Client: How does a binder grip a site where greasy side chains sit among charged groups and backbone that water can already satisfy? The target is a T6SS immunity protein Tdi1 C-terminal domain-containing protein from Gammaproteobacteria.

Its sequence, possibly one domain, is: MIYKLLDKPISRNVLGCWEKHMWHYTMVIGYSATGAIFLQAPETNEYLVFYPSMPGSNCKRYGEFDSIQDFENEILKEETFPQYCLYPIAPDDLSVLEKNLGKLESDQIYFPKLDPALGGGLELEGFDKGDIWVRTEILGMNRGIE

The starting 87-residue minibinder is: DIFFDNEELTKFLQEFGPFVISDFKDGKEIFYVELNSKKDREKFSVELAELVKKESKKDEEIGNKETTIKPYIRDGEFYVLVIFKPK

Co-folded model of the target and the binder:
């Protein structure tokens, strides 16, 4: 599974140290298997994808959509989107991680055990799975996000 | 994404480790770069301008763009605004 949408949007407060950096995007609506996080600004119907694990951690704005479903249909389901939202793995690596670590449970993602920011590599054998919100906070601490 | 397509710009971004919000609109690549201090924002801006000038001579994609680097304020926060616009 490349990504999931939450049954209900939740507050961005789950982002911990990152929360105050998200501008007017106040709701988390989903996430990828490797921890790209989808945010919504409900007052303006704007959408954003946040990549806490990228070098120079970043968000990409996608503009306005009439609904979460429209955002999903036009952006999340677009043929090339897995190449971006599954950073740092290639889409084909996902089946390898599922075989090695098992399927993801609720609120779980795959990630390198040793954060590349601390000198870790991206070999699939060095991956683990775990809670997305715990991992997102760790990534922020490792990057000095306040 | 111009920062990821050019090796030297990617290295530069990684070296500073900023938080970046990006947008793509009307053929422009737009980056709002948050750095922790005024000193770091000034250093980033000056060094990026020098690097873009250097890379524009040897990278056609960069050389075909007009680059704007300027301060930007949103919700009391200071950013470096970087725009790559087709010539």
């Amino acid at each position: 599974m490349i990504y999931k949408l939450l049954d209900k949007p939740i507050s961005r407060n789950v982002l911990g140290c990152w929360e105050k950096h998200m501008w007017h995007y106040t709701m988390v609506i989903g996430y990828s298997a490797t921890g790209a996080i989808f945010l919504q600004a409900p007052e303006t119907n704007e959408y954003l994808v946040f990549y806490p694990s990228m070098p120079g951690s970043n968000c990409k704005r996608y503009g306005e959509f009439d609904s979460i479903q429209d955002f999903e249909n036009e952006i999340l389901k677009e043929e090339t989107f897995p190449q971006y939202c599954l950073y740092p793995i290639a889409p084909d690596d996902l089946s390898v991680l599922e075989k090695n670590l098992g399927k993801l449970e609720s609120d779980q993602i795959y990630f390198p055990k040793l954060d590349p920011a601390l000198g870790g590599g991206l070999e699939l054998e060095g991956f683990d799975k775990g809670d997305i919100w715990v991992r997102t906070e760790i990534l922020g601490m490792n990057r000095g996000i306040e | 994404d111009i920062f990821f397509d050019n090796e030297e710009l990617t290295k530069f971004l990684q070296e500073f480790g900023p938080f970046v919000i990006s947008d793509f609109k009307d053929g422009k690549e737009i980056f709002y770069v948050e750095l922790n201090s005024k000193k770091d924002r000034e250093k980033f801006s000056v060094e990026l301008a020098e690097l873009v000038k250097k890379e524009s001579k040897k990278d056609e994609e960069i050389g075909n763009k007009e680059t704007t680097i300027k301060p930007y304020i949103r919700d009391g926060e200071f950013y470096v605004l970087v725009i790559f616009k087709p010539k």

Consultant: It has to replace that water with suitable partners. All structures and outcomes here are computed, not measured. We label target residues as such; the rest are the binder's.

Client: The first round combines p.Pro18Ser and p.Tyr32Ile. Loop residue Pro18 grazes target Gly56, and Tyr32, on strand 2, rests against target Trp23. Is binding diminished?

Consultant: Yes, greatly, by prediction. Ser18 skims target Gly56 and Ser57. Ile32 still meets target Trp23, but Tyr79 loses its hold on that ring. That loss may matter, though neither substitution is isolated.

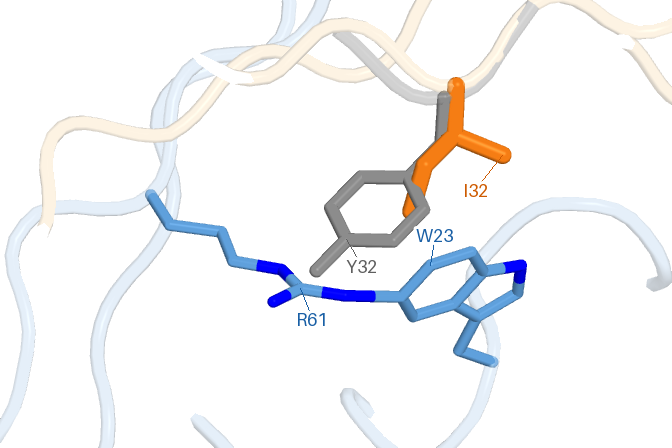
Close-up of p.Tyr32Ile, old side chain gray and new orange, with target Trp23 and Arg61 in blue. Each close-up shows one of several predicted models, with close polar atoms joined by dashes; the discussion ignores those that don't recur across predictions.

Client: Arg74 on strand 3 and Tyr79 on strand 4 both touch target Trp23, Tyr79 with a hydrogen bond. Does p.Arg74Tyr with p.Tyr79Phe improve, impair or maintain binding?

Consultant: It likely impairs it severely. No reliable bound arrangement emerges, so the contacts cannot say why.

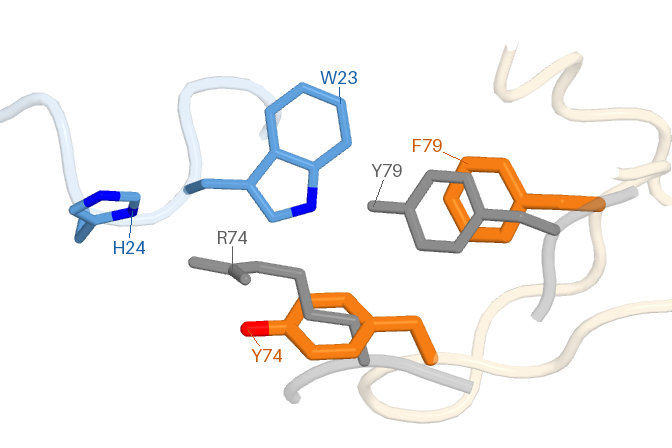
p.Arg74Tyr and p.Tyr79Phe beside target Trp23 and His24.

Client: Is p.Tyr79Phe alone, removing the hydroxyl that bonds to target Trp23, an improvement or a regression?

Consultant: Neither; it is predicted on par. Phe79 has no lasting target contact, while Val20 and Ser22 gain hydrogen bonds to target Asn58 and Ser57, respectively. The hydroxyl seems dispensable, which implicates p.Arg74Tyr, alone or in combination, in the previous round. The start remains the working design.

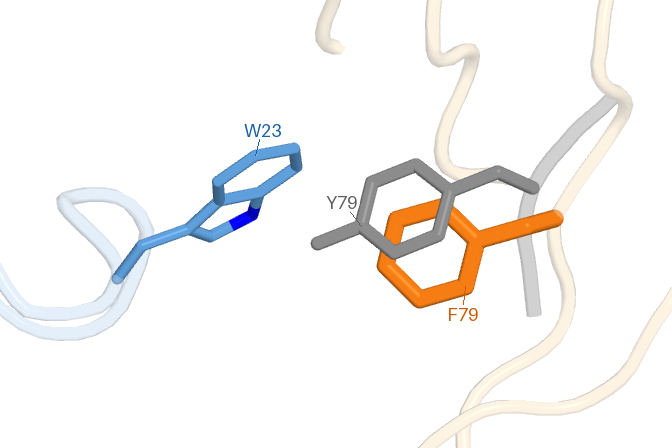
p.Tyr79Phe beside target Trp23.

Client: On strand 1, Phe19 nestles among target Trp18, His21, Met22 and Cys59, while Ser22 pairs its backbone with target Cys59 and Arg61. Do p.Phe19Val and p.Ser22Gly together diminish binding?

Consultant: Yes, predicted binding falls. Val19 reaches only target Trp18 and His21. Gly22 keeps the pairing but lacks serine's side-chain bond to the target Cys59 backbone. Either loss could be responsible.

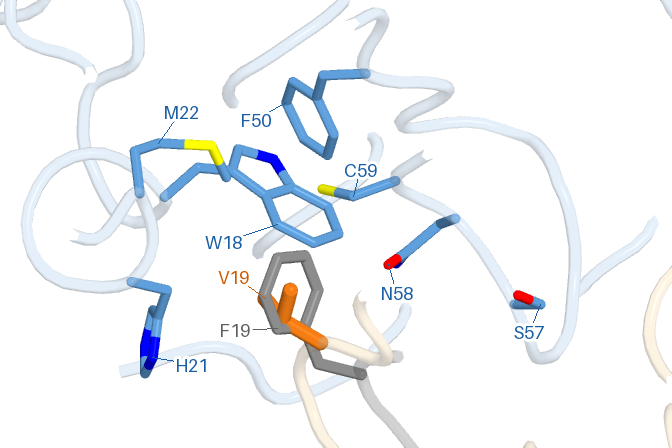
p.Phe19Val with target Trp18, His21, Met22, Cys59 and neighbors.

Client: Ile21, also on strand 1, lies against target Trp23, Cys59 and Arg61. What is your estimate for p.Ile21Glu?

Consultant: It likely impairs binding badly, leaving no trustworthy pose. Presumably a carboxylate pays too much to shed its water in this largely nonpolar spot.

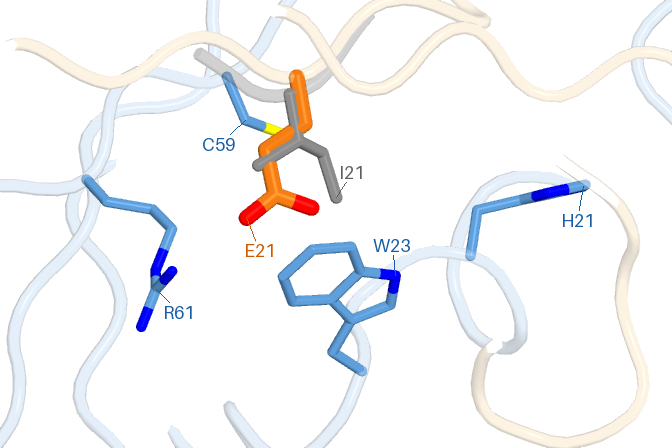
p.Ile21Glu overlaid on the earlier pose, with target His21, Trp23, Cys59 and Arg61.

Client: Loop residue Phe4 leans on target Met54. Is p.Phe4Asn an improvement or a regression?

Consultant: A predicted improvement, and it becomes the working design. Asn4 sits against target Gly56 and hydrogen-bonds to its backbone, while Val20 and Ser22 gain bonds to target Asn58 and Ser57. A small amide probably suits this loop's exposed backbone better than a ring does.

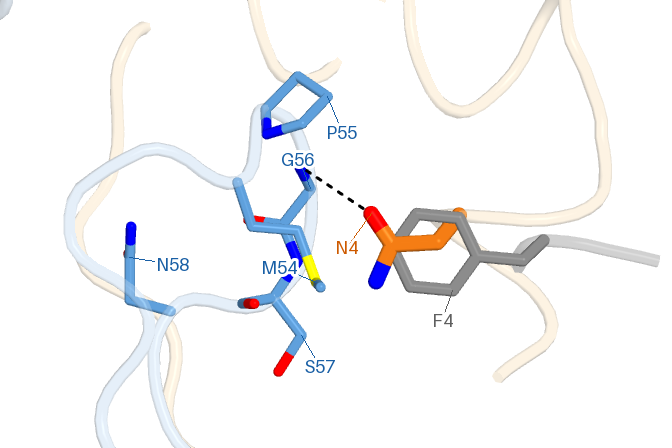
p.Phe4Asn with the target loop from Met54 to Asn58.

Client: Gly17, in a loop, just brushes target Arg143. Is binding diminished by p.Gly17Lys?

Consultant: No; it is predicted to be enhanced, and the substitution is kept. Lys17 still only brushes that arginine, and target Ser57 now bonds to Asp1 instead of Ser22. These contacts do not explain the gain.

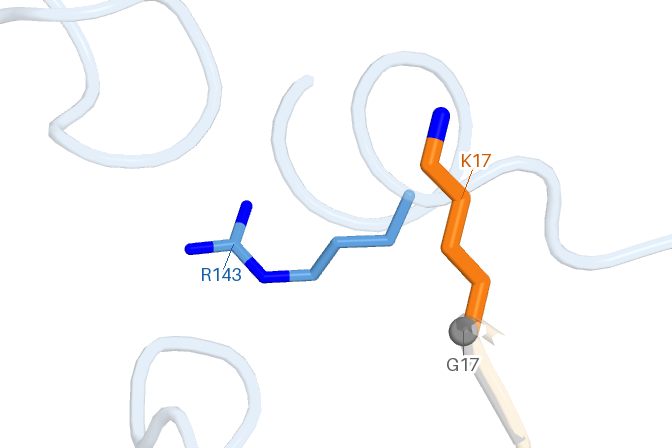
p.Gly17Lys near target Arg143.

Client: Arg74 now touches target Trp23 and hydrogen-bonds to target His24. Does p.Arg74Lys improve, impair or maintain binding?

Consultant: It likely maintains it, and Arg74 stays. Lysine keeps the tryptophan contact without the hydrogen bond, suggesting that a long, flexible, positive side chain is enough.

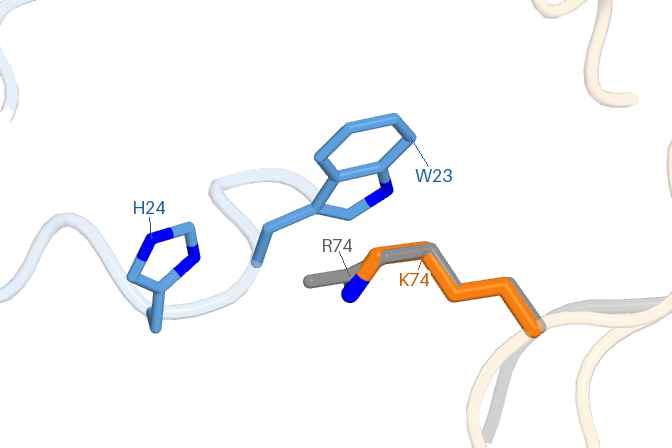
p.Arg74Lys beside target Trp23 and His24.

Client: Loop residue Phe3 makes only glancing contact with target Gly56. Is p.Phe3Asn a step forward or back?

Consultant: A long step back in the predictions. Asn3 finds no stable contact, the binder shifts, and Asn4 loses target Met54 and Gly56. The ring may hold the binder's loop in position.

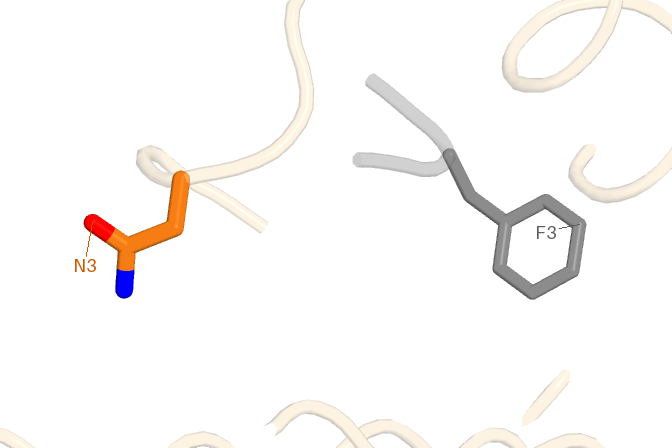
p.Phe3Asn, with the old binder overlaid on the new pose.

Client: Asp1, in the same loop, hydrogen-bonds to target Ser57. Val20, on strand 1, touches that serine and pairs its backbone with target Asn58 and Cys59. Do p.Asp1His and p.Val20Ser together diminish binding?

Consultant: Yes, sharply, by computation, and the binder has no dependable placement. Serine may support the strand less well than valine, but the two substitutions cannot be separated.

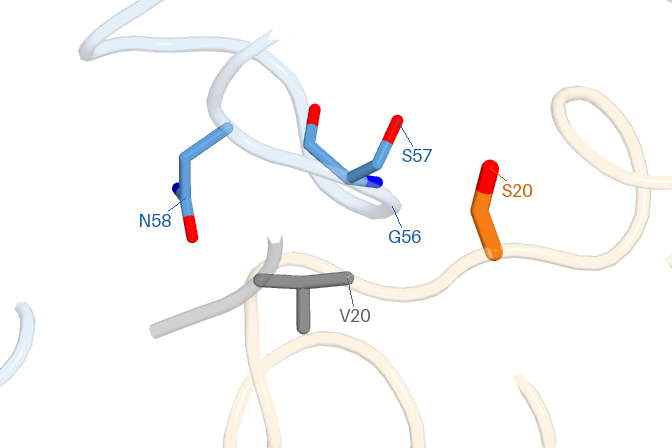
p.Val20Ser overlaid on the earlier pose, with target Gly56, Ser57 and Asn58.

Client: Leu13, in helix 1, contacts target Gly56, and loop residue Asn36 scarcely reaches target Glu146. What do you estimate for p.Leu13Val with p.Asn36Lys?

Consultant: The pair likely improves binding, and both enter the working design. Val13 keeps its contact, and Lys36 bonds to the backbone of target Gly144. Phe3 settles onto target Gly56 and Asn4 bonds to the target Ser57 backbone, though Arg74 releases target His24. Lysine's reach or a closer fit around valine could each contribute.

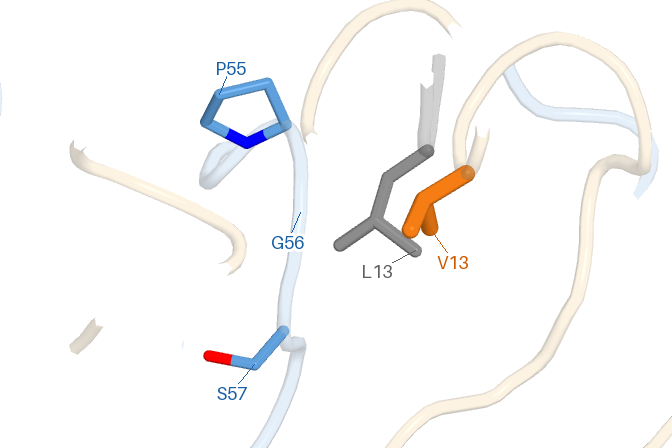
p.Leu13Val with target Pro55, Gly56 and Ser57.

Client: With Lys36 bonding to target Gly144 and Arg74 against target Trp23, is p.Lys36Ser plus p.Arg74Val an improvement or a regression?

Consultant: A large predicted regression, without a credible pose. Both side chains become shorter and lose their charge, so either might miss its partner.

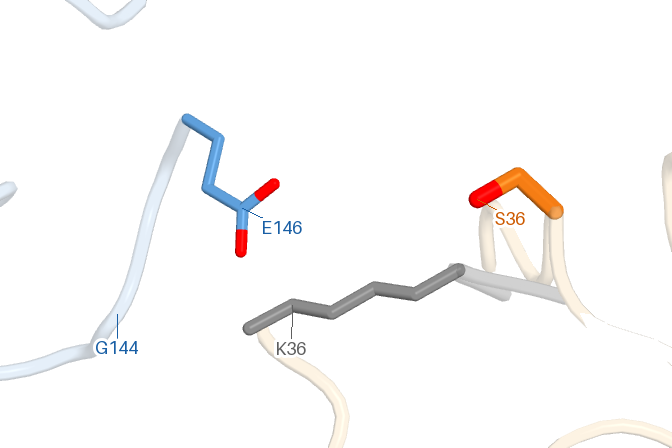
p.Lys36Ser overlaid on the earlier pose, with target Gly144 and Glu146.

Client: Back at Ile21, among target Trp23, Cys59 and Arg61, does p.Ile21Phe diminish binding?

Consultant: Yes, modelled binding drops steeply. The ring keeps those neighbors and adds target His21, Met22 and Leu48. Arg74 regains target His24, but Lys36 loses target Gly144. The extra bulk may disturb how the binder sits, despite the added contacts.

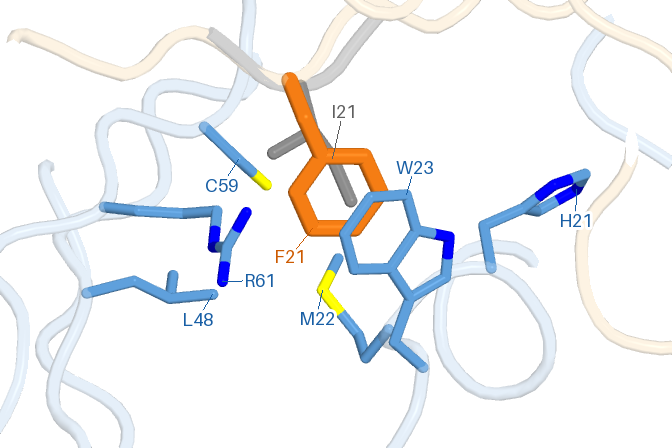
p.Ile21Phe with target His21, Met22, Trp23, Leu48, Cys59 and Arg61.

Client: Val20 touches target Ser57 and pairs with target Asn58 and Cys59. Does p.Val20Tyr improve, impair or maintain binding?

Consultant: It likely impairs it greatly. Tyr20 lies against target Asn58 and keeps its backbone pairing only with target Cys59. Despite some new contacts elsewhere, Asp1, Phe3 and Asn4 all lose interactions with the target loop, which the large ring probably crowds.

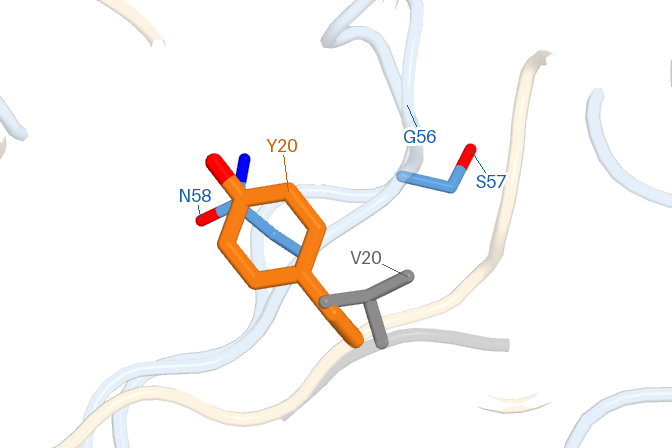
p.Val20Tyr with target Gly56, Ser57 and Asn58.

Client: Thr10, in helix 1, rests on target Pro55, and Ile21 still meets target Trp23, Cys59 and Arg61. Is p.Thr10Leu with p.Ile21Glu an improvement or a regression?

Consultant: A severe computed regression, with no convincing bound structure. Glutamate alone does the same in the earlier round, so this says little about leucine.

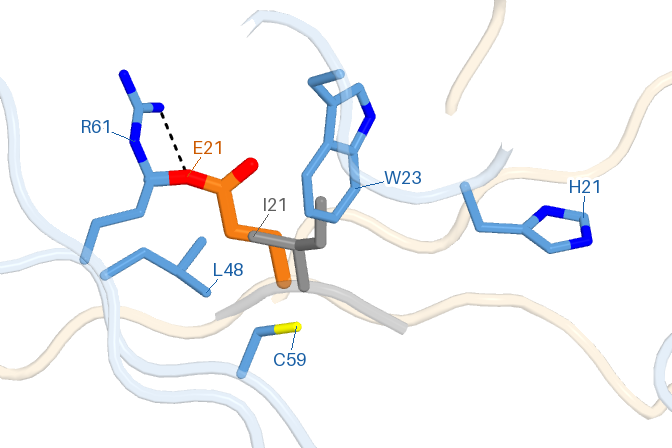
p.Ile21Glu with target His21, Trp23, Leu48, Cys59 and Arg61.

Client: Glu34, on strand 2, hydrogen-bonds to target His21. Is binding diminished by p.Glu34Arg?

Consultant: Yes, it is predicted to weaken. Arg34 still bonds to that histidine and also lies against it, so the contacts leave the decline unexplained.

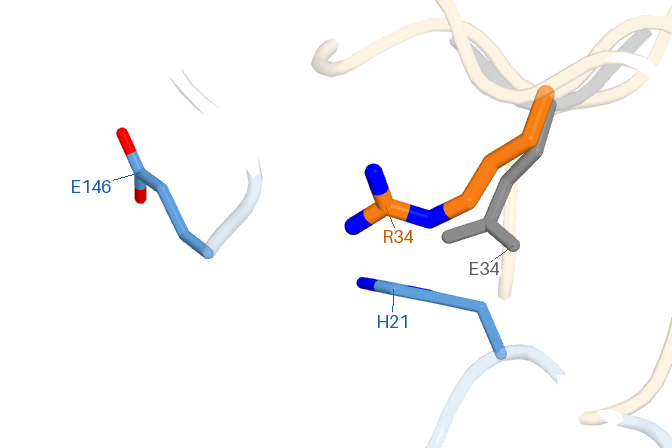
p.Glu34Arg with target His21 and Glu146.

Client: Phe3 now sits against target Gly56. What is your estimate for p.Phe3Asn in this setting?

Consultant: It likely impairs binding heavily again. Asn3 holds no steady contact, Asp1 loses target Ser57 and Asn4 loses target Gly56. Contacts gained by Phe19 and Arg74 apparently cannot compensate, supporting the idea that the ring organizes its loop.

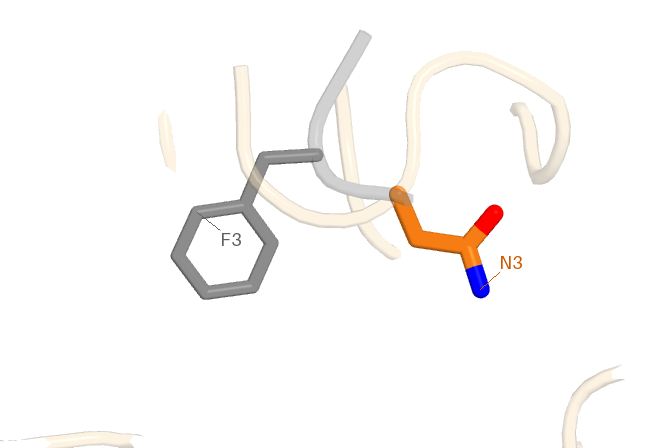
p.Phe3Asn, with the preceding binder superimposed on the new pose.

Client: Which design ranks highest overall?

Consultant: The one carrying p.Phe4Asn, p.Leu13Val, p.Gly17Lys and p.Asn36Lys. It is predicted to bind far better than the start, with a confidently modelled interface.

Its sequence is: DIFNDNEELTKFVQEFKPFVISDFKDGKEIFYVELKSKKDREKFSVELAELVKKESKKDEEIGNKETTIKPYIRDGEFYVLVIFKPK

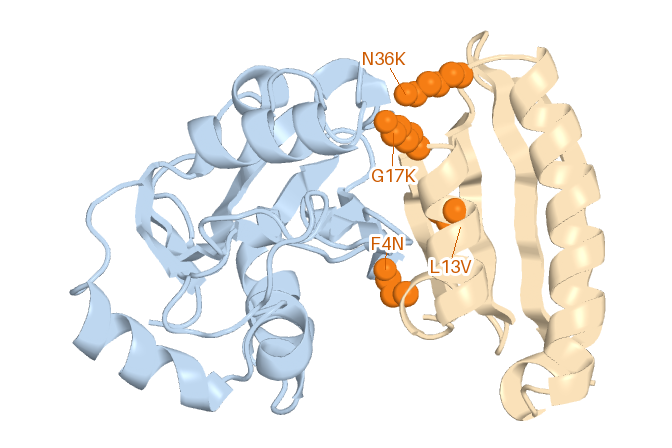
The final complex, target pale blue and binder pale orange, with side chains that differ from the start as orange spheres.

Client: What does this target want from a binder?

Consultant: The predictions favor a strand that pairs through Val20 and Ser22 with the backbone of target Asn58, Cys59 and Arg61. Along it, they favor compact valine at position 20, medium-sized nonpolar isoleucine at 21, and possibly a ring at 19. Asp23 adds a salt bridge to target Arg61, though no round tests it.

For the target loop from Met54 to Asn58, they favor an aromatic residue at position 3 and a small hydrogen-bonding amide at 4, with Thr10, Val13 and Gln14 alongside. Tyr32, Arg74 and Tyr79 surround target Trp23, where lysine at 74 or phenylalanine at 79 is tolerated. Glutamate is preferred to arginine at 34, and lysine to glycine at 17, while Val13 and Lys36 are supported only as a pair.

They argue against a carboxylate or a bulky ring at position 21, tyrosine at 20 and asparagine at 3, and against assuming that more contacts mean a better fit.